# Side-chain choices in a minibinder for an Echinicola phosphohistidine phosphatase

Target, a phosphohistidine phosphatase from Echinicola: MTKVLTLLRHGEAEYGHGQEKDFSRKLTSAGKLKLERLTNVLAERNLNYDVVISSTAVRTYKTTEIVLKAIQTDECTFLDSLYLADVQTILDYCGSLPNKYNKVMVVGHNPGISAFLSFITGEYLISLQPGMMAMVDFEVDAWEIAITRGMGNLVEILQ

Starting binder, 64 residues: MPETDQQRIQRQAEELLRLRADLAGVEPSEATLKAIGARYLEWILAGLDEADGVINSYLRRALQ

Backbone model:
């Protein structure tokens, strides 16, 4: 069974000070508008996911909330461990996904989520911008095999 | 001592450059990794969401 992984960086967010302000930074009006345009594209695609997995930061939570209006998913999980997660954390989590999941979306933060994209695809000049989505597929039936260096095919970038 | 968010972001930027450089067949010095990581953080603190551009500009120039 083919594995499909969609990576989404949260929308443009306001800037603030300190740890408490970073976690709580809200999406800007422009960030929300860009995400709403993305949802129109996603709705045309009739996308289904087995699970959507998101960081718990305010900006990722709100991004996920907006995108869920335009896609279908069986489960949605919010993980504190994905807040500003480094590449190894994302690799470990995704590589341990239950193999019953075939279509997964992860909503997270740079630089970690862009590093993760580069690791799984071998693409080294593509950066996820705020509100940008990368769709990756794998020709294997296990996440522990899929989530290895260079195994993913970058299918599409949406913004 | 726990890593601050700024330290975490800077370390992760260094990791991103190291990974992409390896994929591209480029070997940046440790000084280059530190300088670009610090510049990435400066861009983040200045509200520039396009901070990955610092890394991509380096790689494009190194490949010319």
């Amino acid at each position: 069974m083919t594995k499909v992984l969609t990576l989404l960086r949260h929308g443009e967010a306001e800037y603030g000070h300190g740890q408490e302000k970073d976690f709580s930074r809200k999406l800007t009006s422009a960030g929300k508008l860009k995400l709403e345009r993305l949802t129109n594209v996603l709705a045309e695609r009739n996308l289904n996911y087995d699970v959507v997995i998101s960081s718990t930061a305010v900006r990722t939570y709100k991004t996920t909330e907006i995108v869920l209006k335009a896609i279908q998913t069986d489960e949605c999980t919010f993980l504190d461990s994905l807040y500003l997660a480094d590449v190894q954390t994302i690799l470990d989590y995704c590589g341990s996904l239950p193999n019953k999941y075939n279509k997964v979306m992860v909503v997270g933060h740079n630089p970690g989520i862009s590093a993760f994209l580069s690791f799984i695809t071998g693409e080294y000049l593509i950066s996820l911008q705020p509100g940008m989505m990368a769709m990756v597929d794998f020709e294997v039936d296990a996440w522990e095999i899929a989530i290895t260096r260079g195994m993913g095919n970058l299918v599409e970038i949406l913004q | 001592m726990p890593e601050t968010d700024q330290q975490r972001i800077q370390r992760q930027a260094e990791e991103l450059l190291r990974l992409r450089a390896d994929l591209a067949g480029v070997e940046p010095s440790e000084a280059t990794l530190k300088a670009i990581g610090a510049r990435y953080l400066e861009w983040i603190l200045a509200g520039l969401d396009e901070a990955d551009g610092v890394i991509n500009s380096y790689l494009r120039r190194a490949l010319q």

The site combines a target helix, carrying Pro111, Ala115, Ser118 and Phe119, with loops that include Tyr83 to Asp86 and Gly122 to Ser127. Binder helix 1 spans all three segments. Helix 2 reaches target Pro111, helix 3 lies along target Tyr124 to Ser127, and the binder's loop residue Asp49 pairs with target Arg9.

All structures and binding effects here are computed rather than measured. Each mutant is made from, and compared with, the baseline: the best design up to that point.

## Leu59 to Phe

Following Leu59 to Phe, predicted binding is reduced. Both side chains reach from helix 3 to target Leu125, but with Phe, binder Asn56 loses that leucine and binder Asp52 loses its hydrogen bond to target Ser127. The bulkier ring may displace the helix. Leu59 stays.

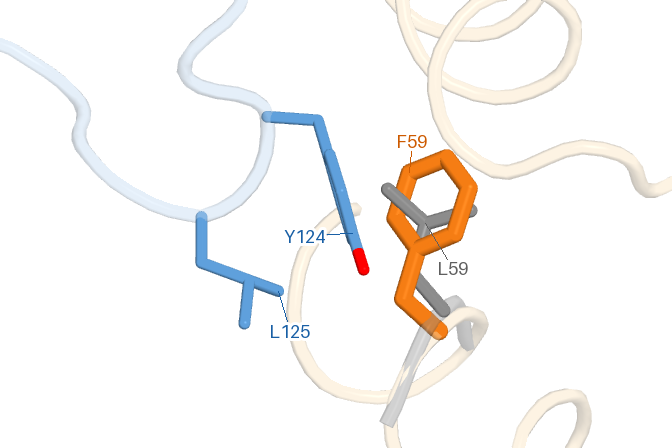
Leu59 to Phe near target Tyr124 and Leu125, with the old side chain gray, the new one orange and target residues blue. In every panel, a dashed line is a polar contact in that particular model; a bond that most other predictions lack is treated as absent in the text.

## Arg8 to Lys

The Arg8 to Lys mutant's computed affinity rises above the baseline. On helix 1, Arg8 hydrogen-bonds to the backbone of target Tyr83 and rests against target Leu84, whereas Lys only grazes that leucine. These diminished contacts do not explain the gain. Lys8 is carried forward.

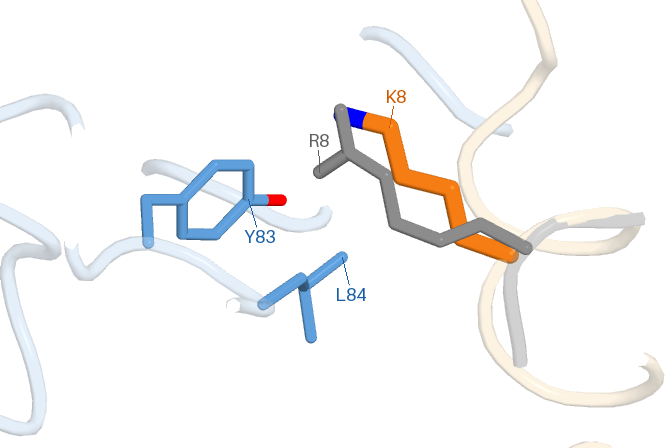
Arg8 to Lys beside target Tyr83 and Leu84.

## Gly53 to Glu

With Gly53 to Glu, the binder is predicted to rank alongside the baseline. Neither residue at this helix 3 position engages the target consistently. Glu generally suits a helix better than Gly, but no advantage shows here, and the baseline is unchanged.

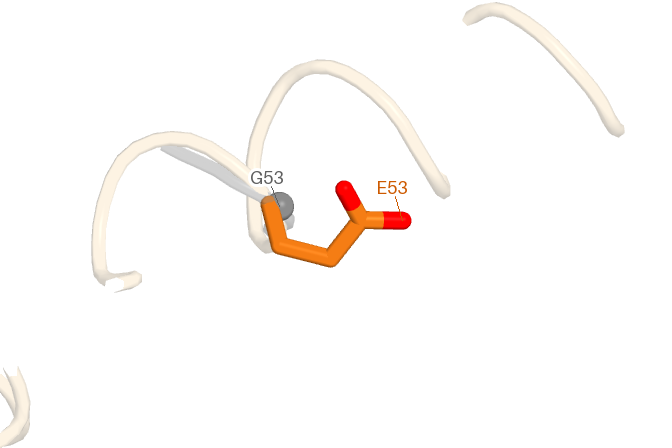
Gly53 to Glu, with no target residue near enough to draw.

## Gln12 to Asn

As for Gln12 to Asn, modelled binding matches the baseline. The shorter amide on helix 1 preserves the hydrogen bond to the backbone of target Leu84 and the contacts with target Asp86 and Pro111, while binder Ile9 now reaches that same leucine. Either amide length seems to fit. Gln12 stays.

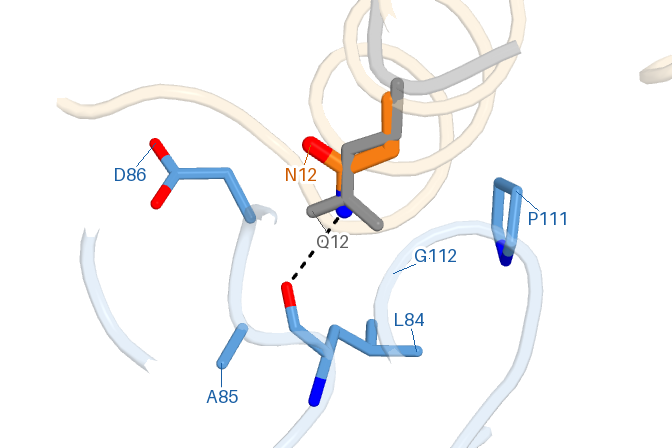
Gln12 to Asn among target Leu84, Asp86 and Pro111.

## Leu33 to Ile, Ile44 to Val and Gly53 to Glu

Together, Leu33 to Ile, Ile44 to Val and Gly53 to Glu are predicted to favor binding. Binder positions 33 and 53 make no lasting contact before or after, and position 44 on helix 2 only brushes target Tyr15 either way. Elsewhere, the backbone of binder Asp49 gains a hydrogen bond to target Arg9, perhaps through a subtle shift of its loop. No single mutation can take the credit, and all three enter the baseline.

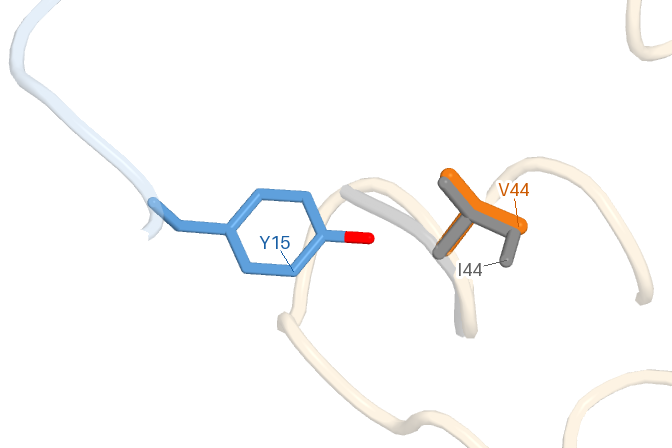
Ile44 to Val beside target Tyr15.

## Leu23 to Ser

Following Leu23 to Ser, computed binding is greatly reduced. Leu23 extends from helix 1 to target Ser118, Gly122, Tyr124 and Arg149, of which Ser retains only the tyrosine. A small polar side chain probably leaves this space underfilled. Leu23 stays.

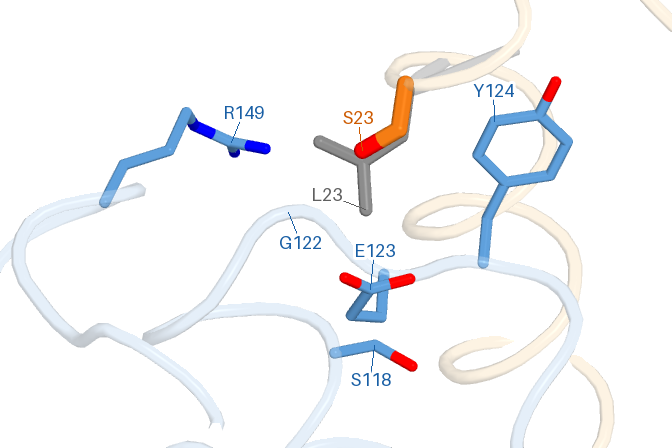
Leu23 to Ser among target Ser118, Gly122, Tyr124 and Arg149.

## Ala24 to Tyr

The Ala24 to Tyr mutant's predicted affinity sinks far below the baseline. Ala sits against target Tyr124, and the new ring also reaches target Leu125. Binder Arg20 gains a hydrogen bond to the backbone of target Tyr124, but binder Leu23 loses target Gly122. Despite the added contacts, the ring may crowd this end of helix 1. Ala24 stays.

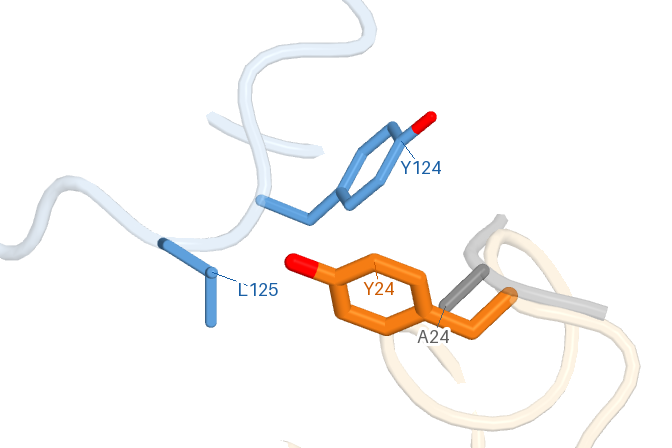
Ala24 to Tyr beside target Tyr124 and Leu125.

## Gln12 to Ile, Ala13 to Lys and Arg20 to Glu

With Gln12 to Ile, Ala13 to Lys and Arg20 to Glu, the binder is expected to rank far below the baseline. It cannot be placed reliably on the target, so its new contacts are unknown.

In the baseline, Gln12 bonds to the backbone of target Leu84, and Ala13 lightly touches target Pro111. Arg20 lies against target Tyr124 and hydrogen-bonds to target Ser118, Ser127 and the Ile126 backbone. Ile and Glu side chains cannot replace these hydrogen-bond donors, a plausible cause, though the effects are not separated here. None is kept.

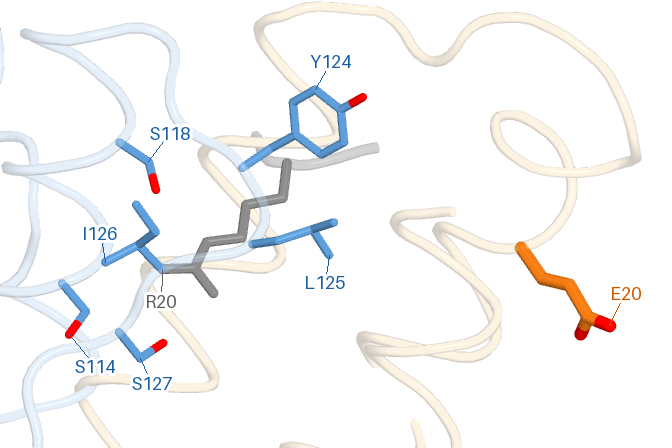
Arg20 to Glu, with the mutant laid onto the earlier design's pose, near target Ser118, Tyr124, Ile126 and Ser127.

## Ile9 to Ala, Arg20 to Pro and Asn56 to Ser

For Ile9 to Ala, Arg20 to Pro and Asn56 to Ser, the prediction is much looser binding, with no dependable bound arrangement. In the baseline, Ile9 skims target Pro111, while Asn56 contacts target Leu125 and bonds to its backbone. Pro cannot supply the hydrogen bonds of binder Arg20 and may distort helix 1, but its share of the loss is not isolated. The baseline stands.

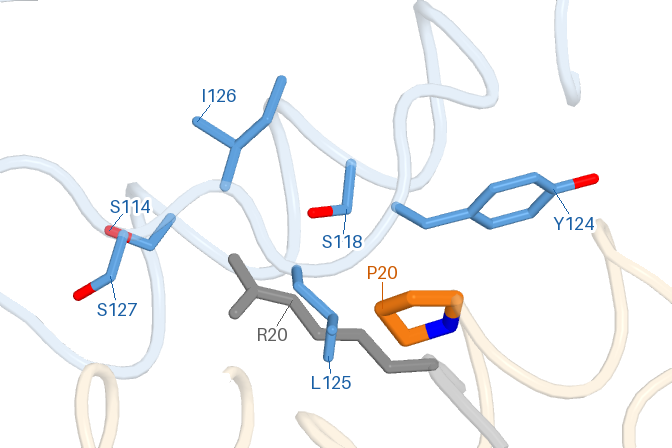
Arg20 to Pro near target Ser118, Tyr124, Ile126 and Ser127.

## Tyr40 to Phe

Tyr40 to Phe, within helix 2, is predicted to disfavor binding. Both rings rest on target Pro111, so the contacts do not reveal why removing the hydroxyl matters. Tyr40 stays.

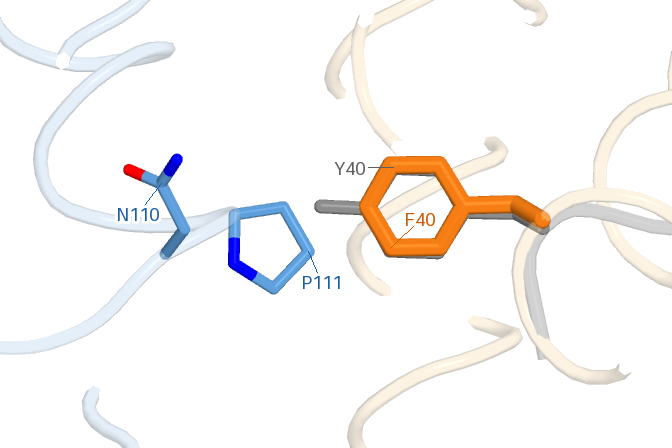
Tyr40 to Phe beside target Asn110 and Pro111.

## Gln12 to Ile

Following Gln12 to Ile alone, modelled binding is sharply reduced, and no trustworthy complex emerges. Gln fits against target Asp86 and Pro111 and bonds to the backbone of target Leu84. Branched, nonpolar Ile probably suits neither the shape nor the polarity there. This mutation is enough for a large loss even with binder Arg20 intact. Gln12 stays.

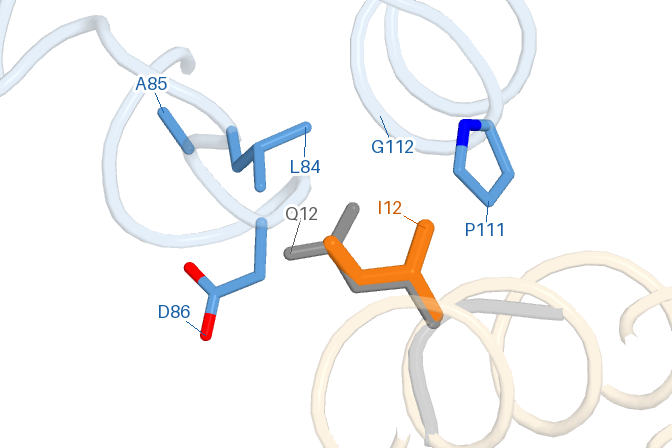
Gln12 to Ile, with the mutant laid onto the earlier design's pose, near target Leu84, Asp86 and Pro111.

## Gln12 to Tyr

The Gln12 to Tyr mutant's expected affinity falls far below the baseline. Tyr keeps the bond to the backbone of target Leu84, still meets target Asp86 and Pro111, and adds target Ala85. Since Asn is tolerated while Ile and Tyr are not, the position appears to need both hydrogen bonding and modest size. Gln12 stays.

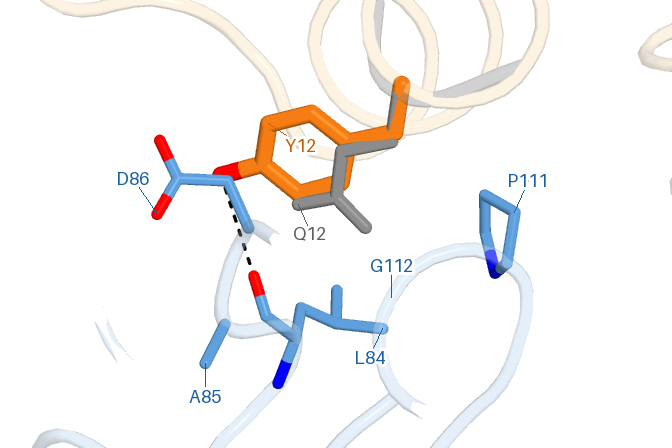
Gln12 to Tyr among target Leu84, Ala85, Asp86 and Pro111.

## Arg39 to Glu

With Arg39 to Glu, the binder is predicted to rank above the baseline. Neither side chain on helix 2 has a persistent partner on the target, so direct contacts offer no explanation. The charge reversal might act on the binder's own fold or through longer-range electrostatics. Glu39 is carried forward.

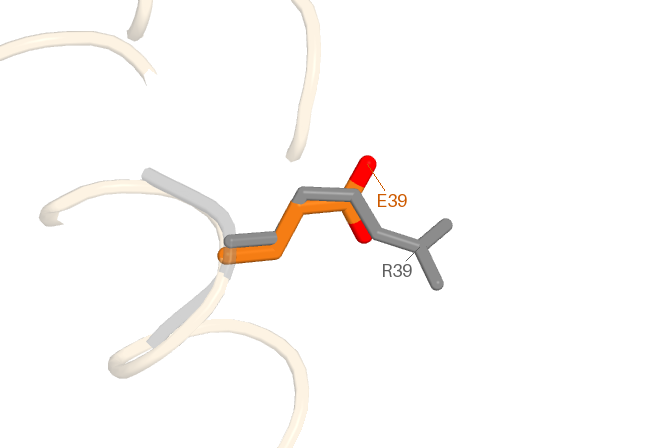
Arg39 to Glu, with no target residue close enough to show.

## Leu16 to His

As for Leu16 to His, the mutant is computed to bind far more loosely. Leu meets target Ala115, and His also reaches target Ser114. Along helix 1, however, binder Leu19 loses target Ala115. Binder Arg20 gives up its hydrogen bonds to target Ser118 and the Ile126 backbone, bonding instead to the target's Tyr124 backbone. A polar ring in this nonpolar spot seems to unsettle its neighbours. Leu16 stays.

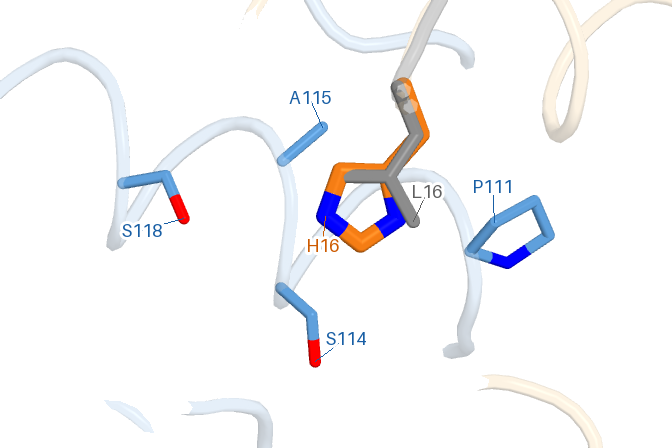
Leu16 to His near target Pro111, Ser114, Ala115 and Ser118.

## Asp5 to Ser

Asp5 to Ser, early in helix 1, has a neutral influence on predicted binding. Asp hydrogen-bonds to target Tyr83 and contacts target Leu84, but lies near the negative charge of target Asp22. Ser touches only that aspartate. Meanwhile, binder Gln12 gains a bond to the backbone of target Gly112, and binder Val44 settles against target Tyr15. These gains and the relieved repulsion may offset the losses. Asp5 stays.

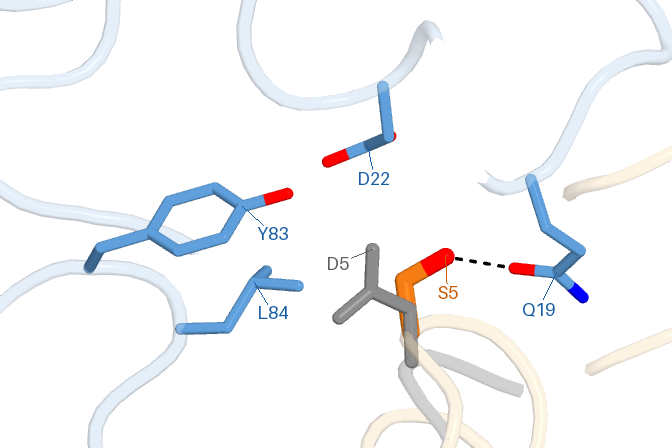
Asp5 to Ser near target Asp22, Tyr83 and Leu84.

## Asp5 to Ser, Leu19 to Ile and Tyr40 to Phe

Following Asp5 to Ser, Leu19 to Ile and Tyr40 to Phe, predicted binding is essentially unaltered. Ser5 again touches only target Asp22, and Phe40 keeps target Pro111, which binder Ile9 now also contacts. Ile19 retains target Phe119 but exchanges target Ala115 and Ser118 for Val87. Because Phe40 alone is unfavorable on an earlier baseline, something may compensate here, though its source is not isolated. None is kept.

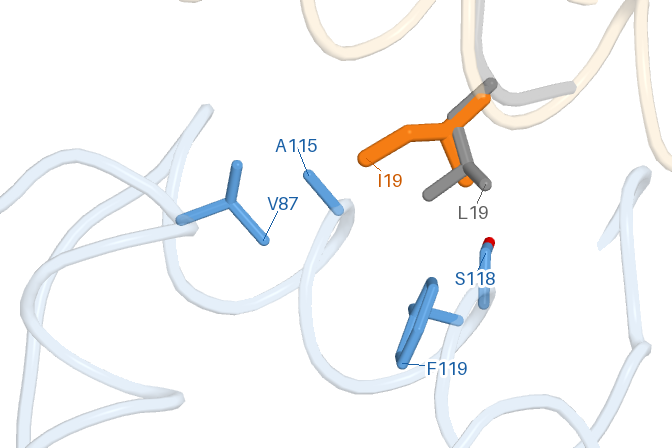
Leu19 to Ile among target Val87, Ala115, Ser118 and Phe119.

## Glu15 to Lys

The Glu15 to Lys mutant's modelled affinity stays level with the baseline. Glu on helix 1 places a negative charge near target Asp86, whereas Lys forms a salt bridge with it. The bridge may add little because binder Arg11 already pairs with that aspartate. Glu15 stays.

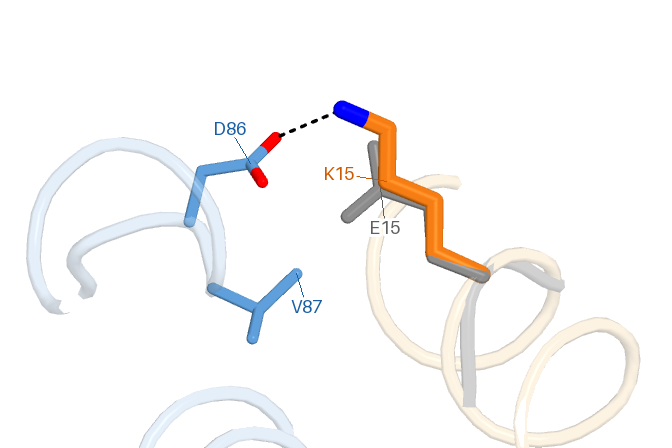
Glu15 to Lys beside target Asp86 and Val87.

## Asp52 to Lys

With Asp52 to Lys, the binder is expected to rank below the baseline. Asp on helix 3 hydrogen-bonds to target Ser127, while Lys finds no stable partner. Binder Asp49 also loses its backbone bond to target Arg9, although it escapes the nearby negative charge of target Glu12. A short hydrogen-bond acceptor seems the better fit. Asp52 stays.

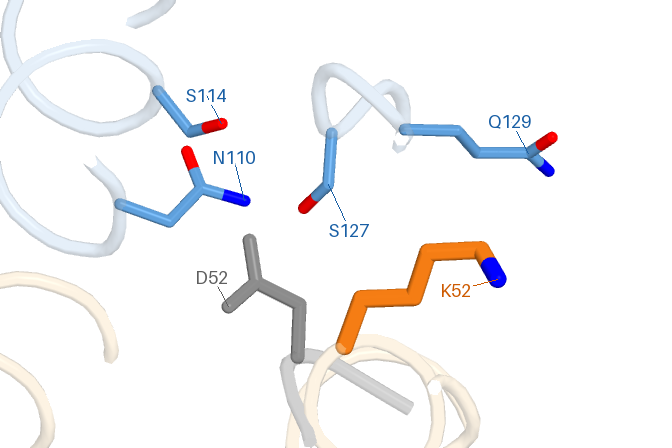
Asp52 to Lys near target Asn110, Ser114, Ser127 and Gln129.

## The final design

The best design in the series carries Arg8 to Lys, Leu33 to Ile, Arg39 to Glu, Ile44 to Val and Gly53 to Glu. Its predicted binding is far better than the starting binder's, and its interface is modelled with confidence.

Final binder: MPETDQQKIQRQAEELLRLRADLAGVEPSEATIKAIGAEYLEWVLAGLDEADEVINSYLRRALQ

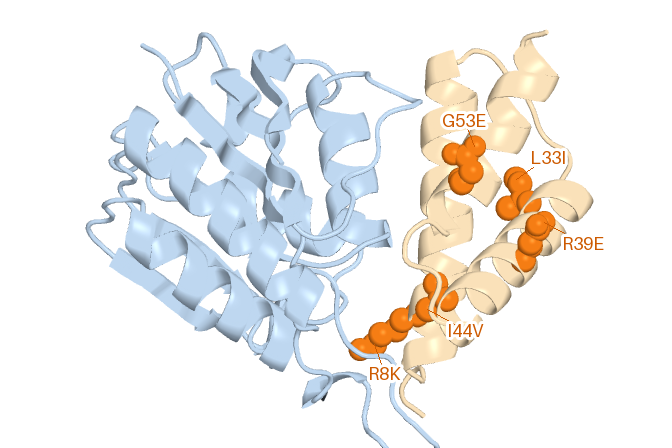
The final complex, with the target pale blue, the binder pale orange and side chains that differ from the start as orange spheres.

## What this target wants from a binder

The predictions favor an interface carried by binder helix 1. Position 12 suits a compact amide, Gln or Asn, bonded to the backbone of target Leu84. Leu16 and Leu23 supply nonpolar bulk against the target helix and the following loop, while small Ala24 fits beside target Tyr124. Arg20 donates hydrogen bonds around target Ser118 and Ser127 and looks worth preserving, although it is only ever mutated in combination.

Away from helix 1, the predictions favor Tyr40 on target Pro111, Asp52 at target Ser127 and Leu59 against target Leu125. They argue against Ile or Tyr at binder position 12, His at 16, Ser at 23, Lys at 52, and aromatic bulk at 24 or 59.

The computed gains come from side chains with little or no direct target contact: Lys8, Glu39, and the combination of Ile33, Val44 and Glu53. The favored approach is therefore to preserve the central contacts and vary their surroundings, without assuming that an extra contact or salt bridge will improve predicted affinity.